The starting design was a nanobody modelled against a helical surface of a DUF4032 domain-containing protein from unclassified Verrucomicrobiota.

Target sequence: MKRAKTAADTLSDIALRRSAVYKEFLAEREEILKHKWLESEKAGHDIGYDKALLDWIMNHRDKWRNSYRRGAPPAGR

Starting nanobody: QVQLVESGGGLVQAGGSLRLSCAASGSISSFRYTGWYRQAPGKQRELVAAITSYGTTGYADSVKGRFTLSRDNAKNTVYLQMNSLKPEDTAVYYCNVYRLRDYWGQGTQVTVSS

This is the structural model for those sequences.
Amino acid sequence: MKRAKTAADTLSDIALRRSAVYKEFLAEREEILKHKWLESEKAGHDIGYDKALLDWIMNHRDKWRNSYRRGAPPAGR
Amino acid sequence: QVQLVESGGGLVQAGGSLRLSCAASGSISSFRYTGWYRQAPGKQRELVAAITSYGTTGYADSVKGRFTLSRDNAKNTVYLQMNSLKPEDTAVYYCNVYRLRDYWGQGTQVTVSS
């Protein structure tokens, strides 16, 4: 019979999840900055972070997040 | 940690209007963006409208010209004015805010009858 996870096990799990969330945030921010650069080159001027962010969330974010998160171990295959 | 309360959903005839509200438990200007998603039965959740921290707005093509997103920073509330409603706008509408991660409301049902 197995006991419930200890407090130390639970805190370690929380810290790991927070690290993964933060790493995803940083990776996404880097992609938004690359997107801004590319779209600014097409436009011939700096379009600004705000416009790049909006275009990203409307047109690119879901595909990128799905691909980024695909690195998790595959479930049940 | 972040609480979002949507309101304003309901049943409306095609061509009618509704205004959705989303009240946040913190300063909405502190989020990188705030937006509205919707999910119809059997379909993927889709982004409908978003406003950035600097006030720039964007809309899905399916709602441009019909929906208007606005923000009242003093009340920590965002609004979605939905005009010229169509049956295909029927969905659960979710308020969303983002800082390091997304936070979601419980959703409000919008039903547009023909």
């Amino acid at each position: 019979m197995k006991r419930a996870k200890t407090a130390a096990d639970t805190l370690s799990d929380i810290a790991l999840r927070r690290s993964a969330v933060y790493k995803e945030f940083l990776a996404e921010r880097e992609e938004i900055l690359k997107h801004k650069w590319l779209e600014s080159e097409k436009a011939g001027h700096d379009i600004g972070y705000d416009k790049a962010l909006l275009d990203w969330i409307m047109n690119h974010r879901d595909k990128w997040r799905n691909s980024y998160r695909r690195g998790a171990p595959p479930a049940g295959r | 940690q972040v609480q979002l309360v949507e309101s304003g959903g309901g049943l409306v005839q095609a061509g009618g209007s509704l205004r959705l509200s989303c009240a946040a438990s913190g300063s909405i200007s502190s989020f990188r963006y705030t937006g509205w998603y919707r999910q119809a039965p059997g379909k993927q959740r889709e982004l409908v409208a978003a406003i950035t921290s600097y006030g720039t707005t964007g809309y899905a093509d399916s709602v441009k010209g019909r929906f208007t997103l606005s923000r009242d920073n003093a009340k920590n509330t965002v609004y979605l004015q939905m005009n010229s409603l169509k049956p295909e706008d029927t969905a659960v509408y979710y308020c969303n805010v983002y800082r390091l991660r997304d936070y979601w409301g419980q959703g409000t049902q919008v039903t547009v009858s023909s």

Numbering is sequential along each chain, not by an antibody scheme. In CDR1, R32 lay against target F25, near the like-charged target R29, while Y33 rested on target I57 and hydrogen-bonded to target R61. Framework L47 covered target I57 and M58. The CDR2 residues T52, Y54 and T56 gathered around target D50 and L54, both threonines hydrogen-bonding to the aspartate. In CDR3, L100 met target F25, and D102 formed salt bridges with target R61 and R65. All structures and binding effects here are computed estimates, still to be confirmed by experiment.

The first mutant, Y98D, replaced a CDR3 tyrosine that grazed target F25, E28 and R65. Predicted affinity was essentially unchanged, and the starting design remained the current lead. D98 paired with target R61, while binder R32 left F25 for a salt bridge with target E28, close to R61. Gains and losses may have cancelled.

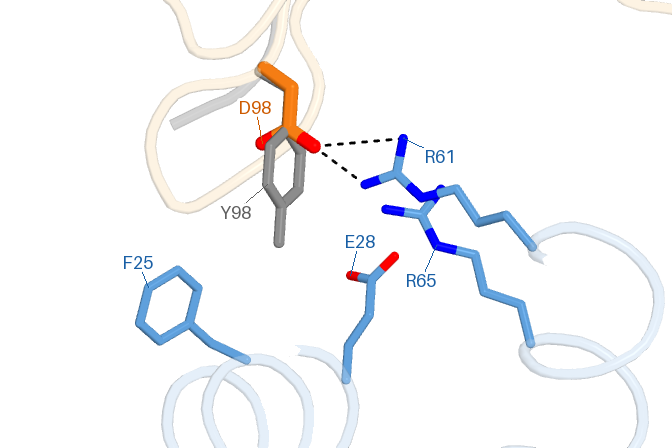
Y98D near target F25, E28, R61 and R65, with the old side chain gray, the new one orange and target residues blue. Here and below, any dashes link polar atoms that lie close in one sampled model; the text goes by what most predictions agree on, which may be fewer bonds.

Y98D was next combined with T57K, G58Y and R101I, at positions lightly touching target L54, M58 and V21. Predicted affinity fell. No reliable pose emerged, so no single mutation could be blamed.

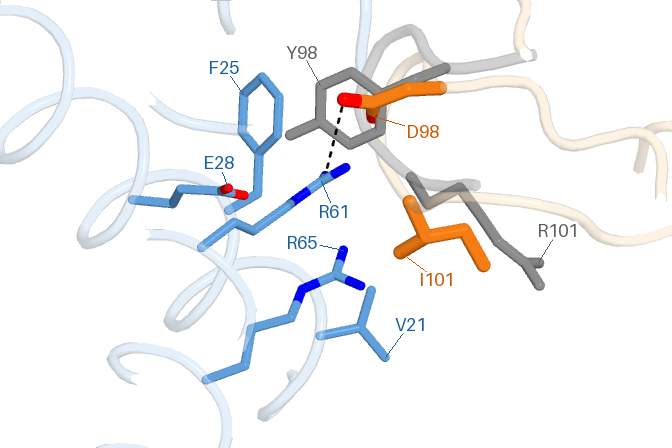
Y98D and R101I with target V21, F25, E28, R61 and R65.

T57I altered a CDR2 threonine that only brushed target L54. The predicted effect was neutral. Isoleucine made the same marginal contact, apparently gaining little from its extra hydrophobicity.

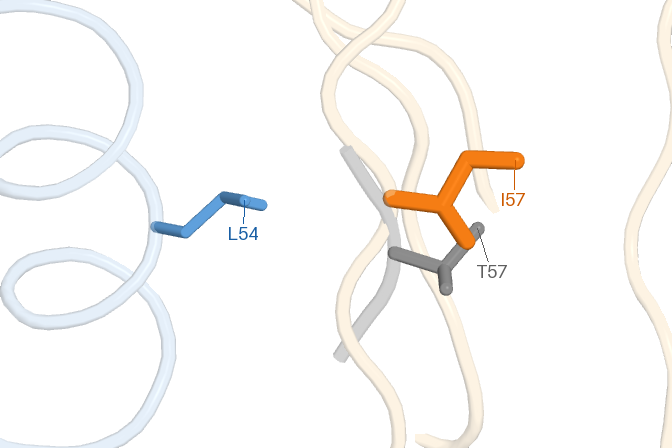
T57I beside target L54.

Another mutant joined R32K and L100D, both at residues resting on target F25, with G58I and R101E at the margins. It was predicted to bind more weakly and could not be placed with confidence. A carboxylate facing the aromatic ring was one plausible cost.

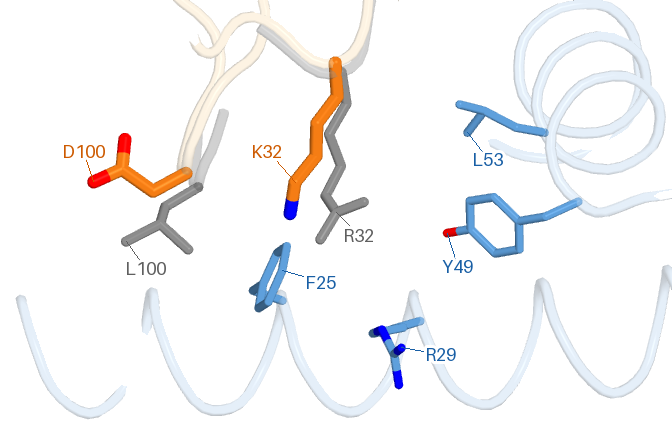
R32K and L100D, laid onto the earlier pose, with target F25, R29, Y49 and L53.

Y33H and L100V shortened the residues that met target I57 and R61, and target F25, respectively. Predicted affinity rose sharply, and this mutant became the current lead. H33 kept the tyrosine's contacts and V100 reached target Y22 as well as F25, although binder D102 lost its bridge to R61. Smaller side chains may have allowed closer seating, but the two contributions were not separated.

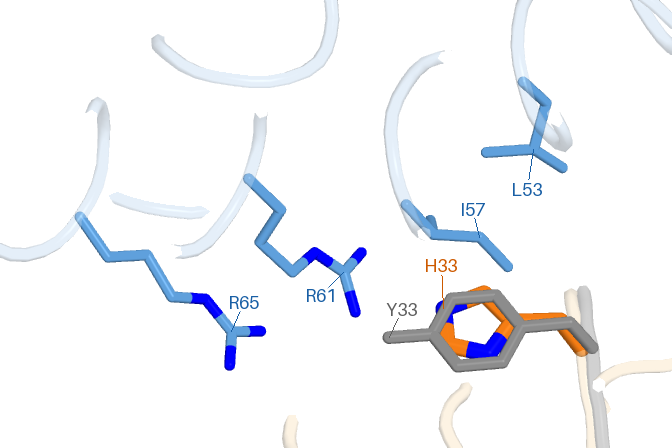
Y33H with target L53, I57, R61 and R65.

H33Q was then tested with A50K, T57S and Y59M, which replaced residues skimming the target patch of L54, I57 and M58. The predicted effect was strongly negative. Q33 preserved the histidine's contacts, but K50 lay on I57 near target R61, suggesting charge repulsion. Binder T52 also lost its packing on target D50, and binder Y98 the packing it had acquired on target F25.

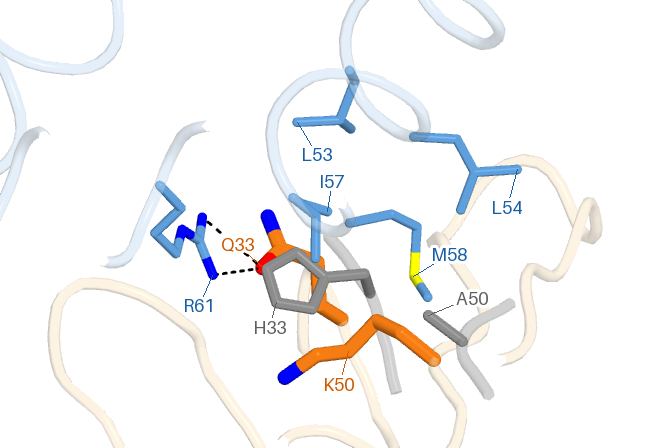
H33Q and A50K among target L53, L54, I57, M58 and R61.

T57I, at the threonine bordering target L54, was tried again on the current lead. Predicted affinity held steady, and the isoleucine once more made only glancing contact.

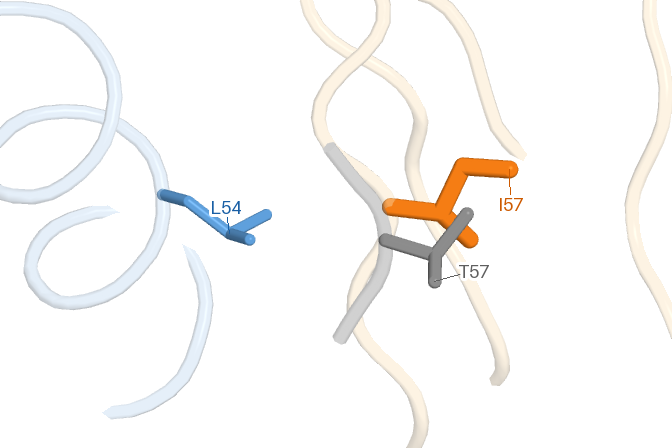
T57I and target L54.

Y54G removed the CDR2 ring that lay against target D50. The mutation was predicted to improve binding and was carried forward. The backbone of G54 now hydrogen-bonded to D50, probably a better partner for a carboxylate than the bulk of a ring.

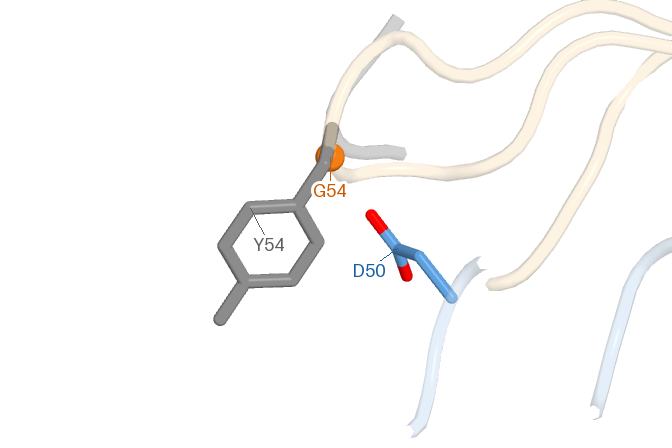
Y54G beside target D50.

T52L replaced a threonine that hydrogen-bonded to target D50 and touched target L53 and L54, while G58K added a long side chain near target L54 and M58. Predicted affinity decreased steeply, with no dependable pose. Leucine could not supply the hydroxyl bond, and lysine may have crowded the nonpolar patch.

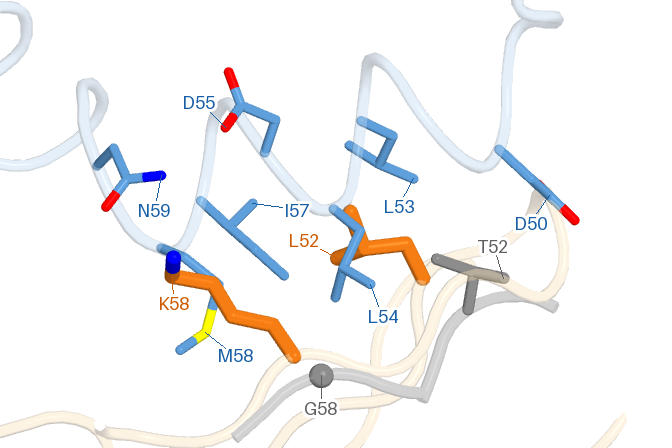
T52L and G58K, laid onto the earlier pose, with target D50, L53, L54, D55, I57, M58 and N59.

Y98T removed the ring now resting on target F25. This was predicted to impair binding. T98 hydrogen-bonded to target R61, but binder H33 lost its own bond there, and binder R32 shifted from F25 toward target E28, L53 and the like-charged R61. The tyrosine seemed to matter more once it was seated on F25, which could explain why Y98D had cost nothing earlier.

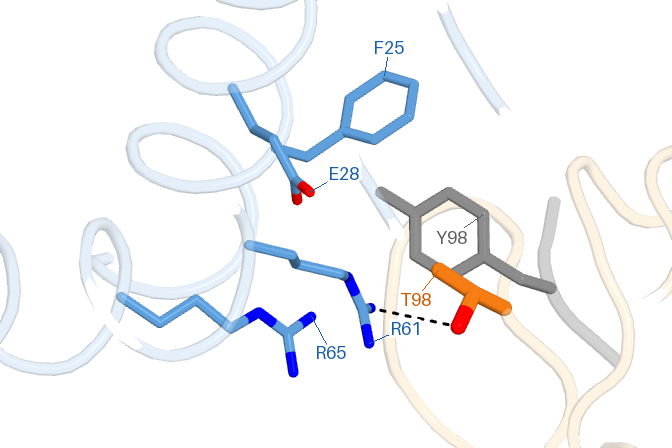
Y98T with target F25, E28, R61 and R65.

The next mutant combined R32I, at the arginine on target F25, with T56A, T57V and G58S, at residues on or near target L54. Predicted affinity increased, making it the current lead. I32 stayed on F25, A56 met target D50, S58 settled against L54, and V57 remained peripheral. Some contacts lapsed, including the backbone bond from binder G54 to D50. Better nonpolar packing may have compensated, though the mutations shared the credit.

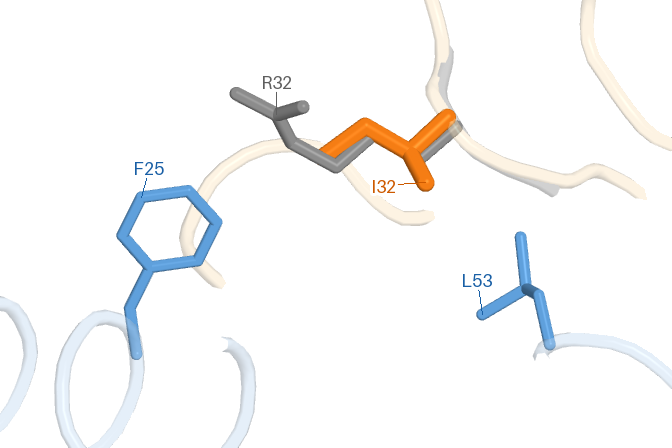
R32I with target F25 and L53.

G54A, G55N, Y59F and R101Y changed residues in slight contact with target D50, M58 and V21. The predicted effect was negative. Y101 lay against V21, A54 and F59 stayed marginal, and N55 made no lasting contact. The contacts did not explain the loss, though the loop may have needed glycine's flexibility.

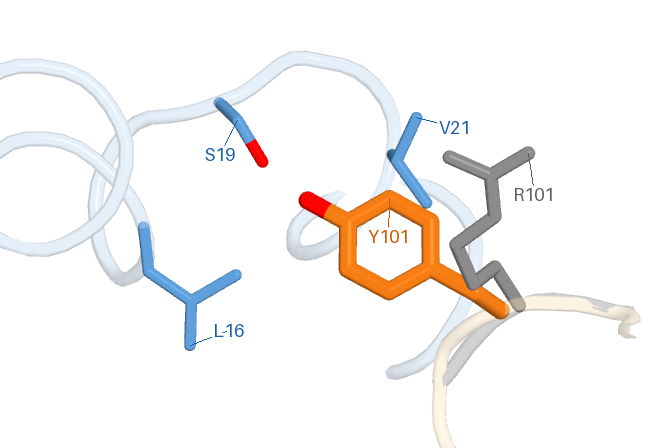
R101Y with target L16, S19 and V21, the old binder laid onto the new pose.

H33D, G55L, V57W and Y98I together replaced the histidine on target L53, I57 and R61, the tyrosine on target F25, and two outlying CDR2 residues. The mutant was predicted to bind far more weakly, and its pose was uncertain. Losing both rings could have undermined the packing, but the added CDR2 bulk might also have contributed.

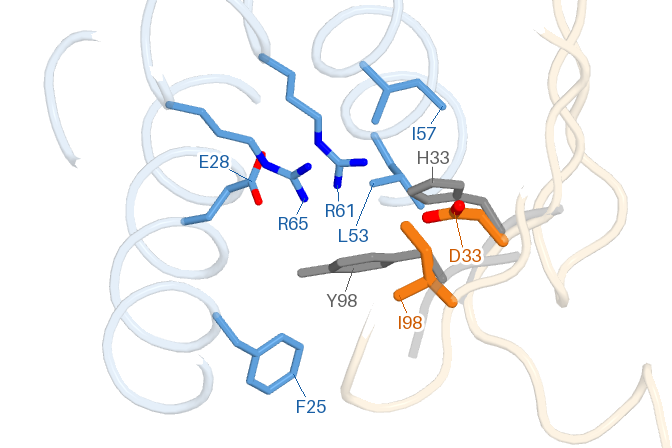
H33D and Y98I, laid onto the earlier pose, with target F25, E28, L53, I57, R61 and R65.

I32R alone restored the original residue in place of the isoleucine on target F25. Predicted affinity fell sharply. Arginine still lay on F25, so the contacts offered no explanation, but its charge may have been unwelcome on a surface bearing several arginines. The reversal isolated I32 as important to the current lead.

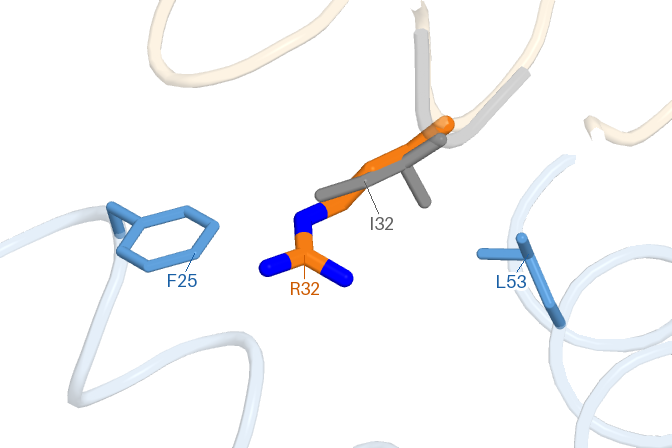
I32R with target F25 and L53.

V57F enlarged a residue at the edge of target L54, and Y98I replaced the ring on target F25. The pair was predicted to impair binding severely, and no trustworthy pose was found. Loss of the tyrosine was a likely contributor, given the result for Y98T.

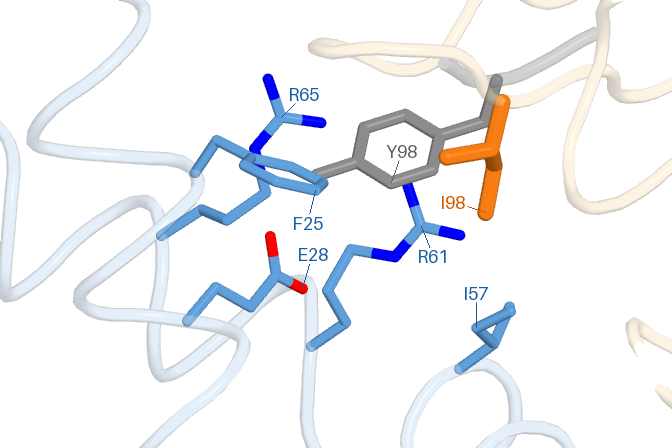
Y98I with target F25, E28, I57, R61 and R65.

Y98N and V100T changed residues covering target F25 and, for the valine, target Y22, alongside V57Y and R101L near target L54 and V21. Predicted affinity decreased greatly. N98 left F25 and merely grazed target R61 and R65, while T100 kept the valine's contacts and Y57 stayed peripheral. New packing of L101 on V21, and of binder T52 on target L53, apparently could not offset a more polar covering of the aromatic patch.

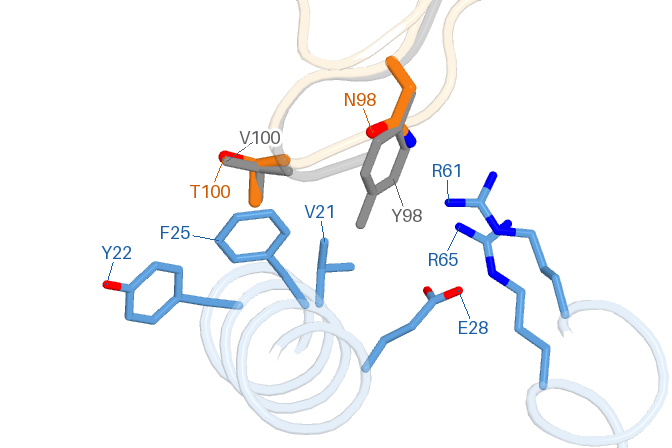
V100T and Y98N with target V21, Y22, F25, E28, R61 and R65.

T52I, G55N and A56G altered the residues around target D50, including its hydrogen-bond partner, while Y98S removed the ring from target F25. The predicted effect was heavily negative, and the mutant had no well-defined pose. Both regions had probably been weakened at once.

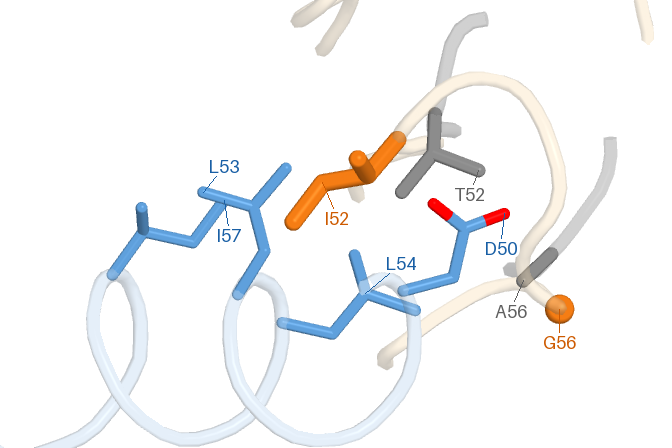
T52I and A56G, laid onto the earlier pose, with target D50, L53, L54 and I57.

The best design overall carried R32I, Y33H, Y54G, T56A, T57V, G58S and L100V. It had a confidently modelled interface and was predicted to bind far more tightly than the starting nanobody.

Final nanobody: QVQLVESGGGLVQAGGSLRLSCAASGSISSFIHTGWYRQAPGKQRELVAAITSGGAVSYADSVKGRFTLSRDNAKNTVYLQMNSLKPEDTAVYYCNVYRVRDYWGQGTQVTVSS

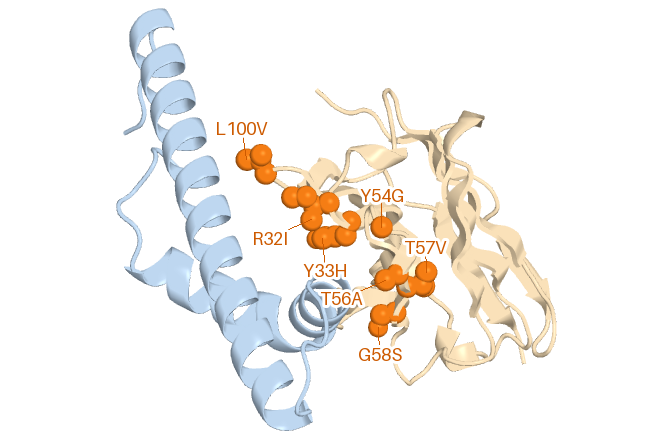
The final complex, with the target pale blue, the binder pale orange and side chains that differ from the start as orange spheres.

For this target, the predictions favored nonpolar cover of F25 and Y22, supplied by isoleucine at binder position 32, tyrosine at 98 and valine at 100. Binder H33 and L47 covered target I57 and its neighbors, with H33 hydrogen-bonding to target R61 and binder D102 pairing with target R65. Around target D50 and L54, they favored a small hydrogen-bond donor at binder position 52, glycine at 54, and compact residues at 56 and 58. Binder position 57 gained nothing from isoleucine.

The clearest things to avoid in the mature interface were arginine at binder position 32 and replacement of Y98 once it lay on target F25. Less certainly, because they appeared only in combinations, the predictions disfavored a positive charge at binder position 50, loss of the hydroxyl at 52, polar residues at 100 and bulky side chains at 58.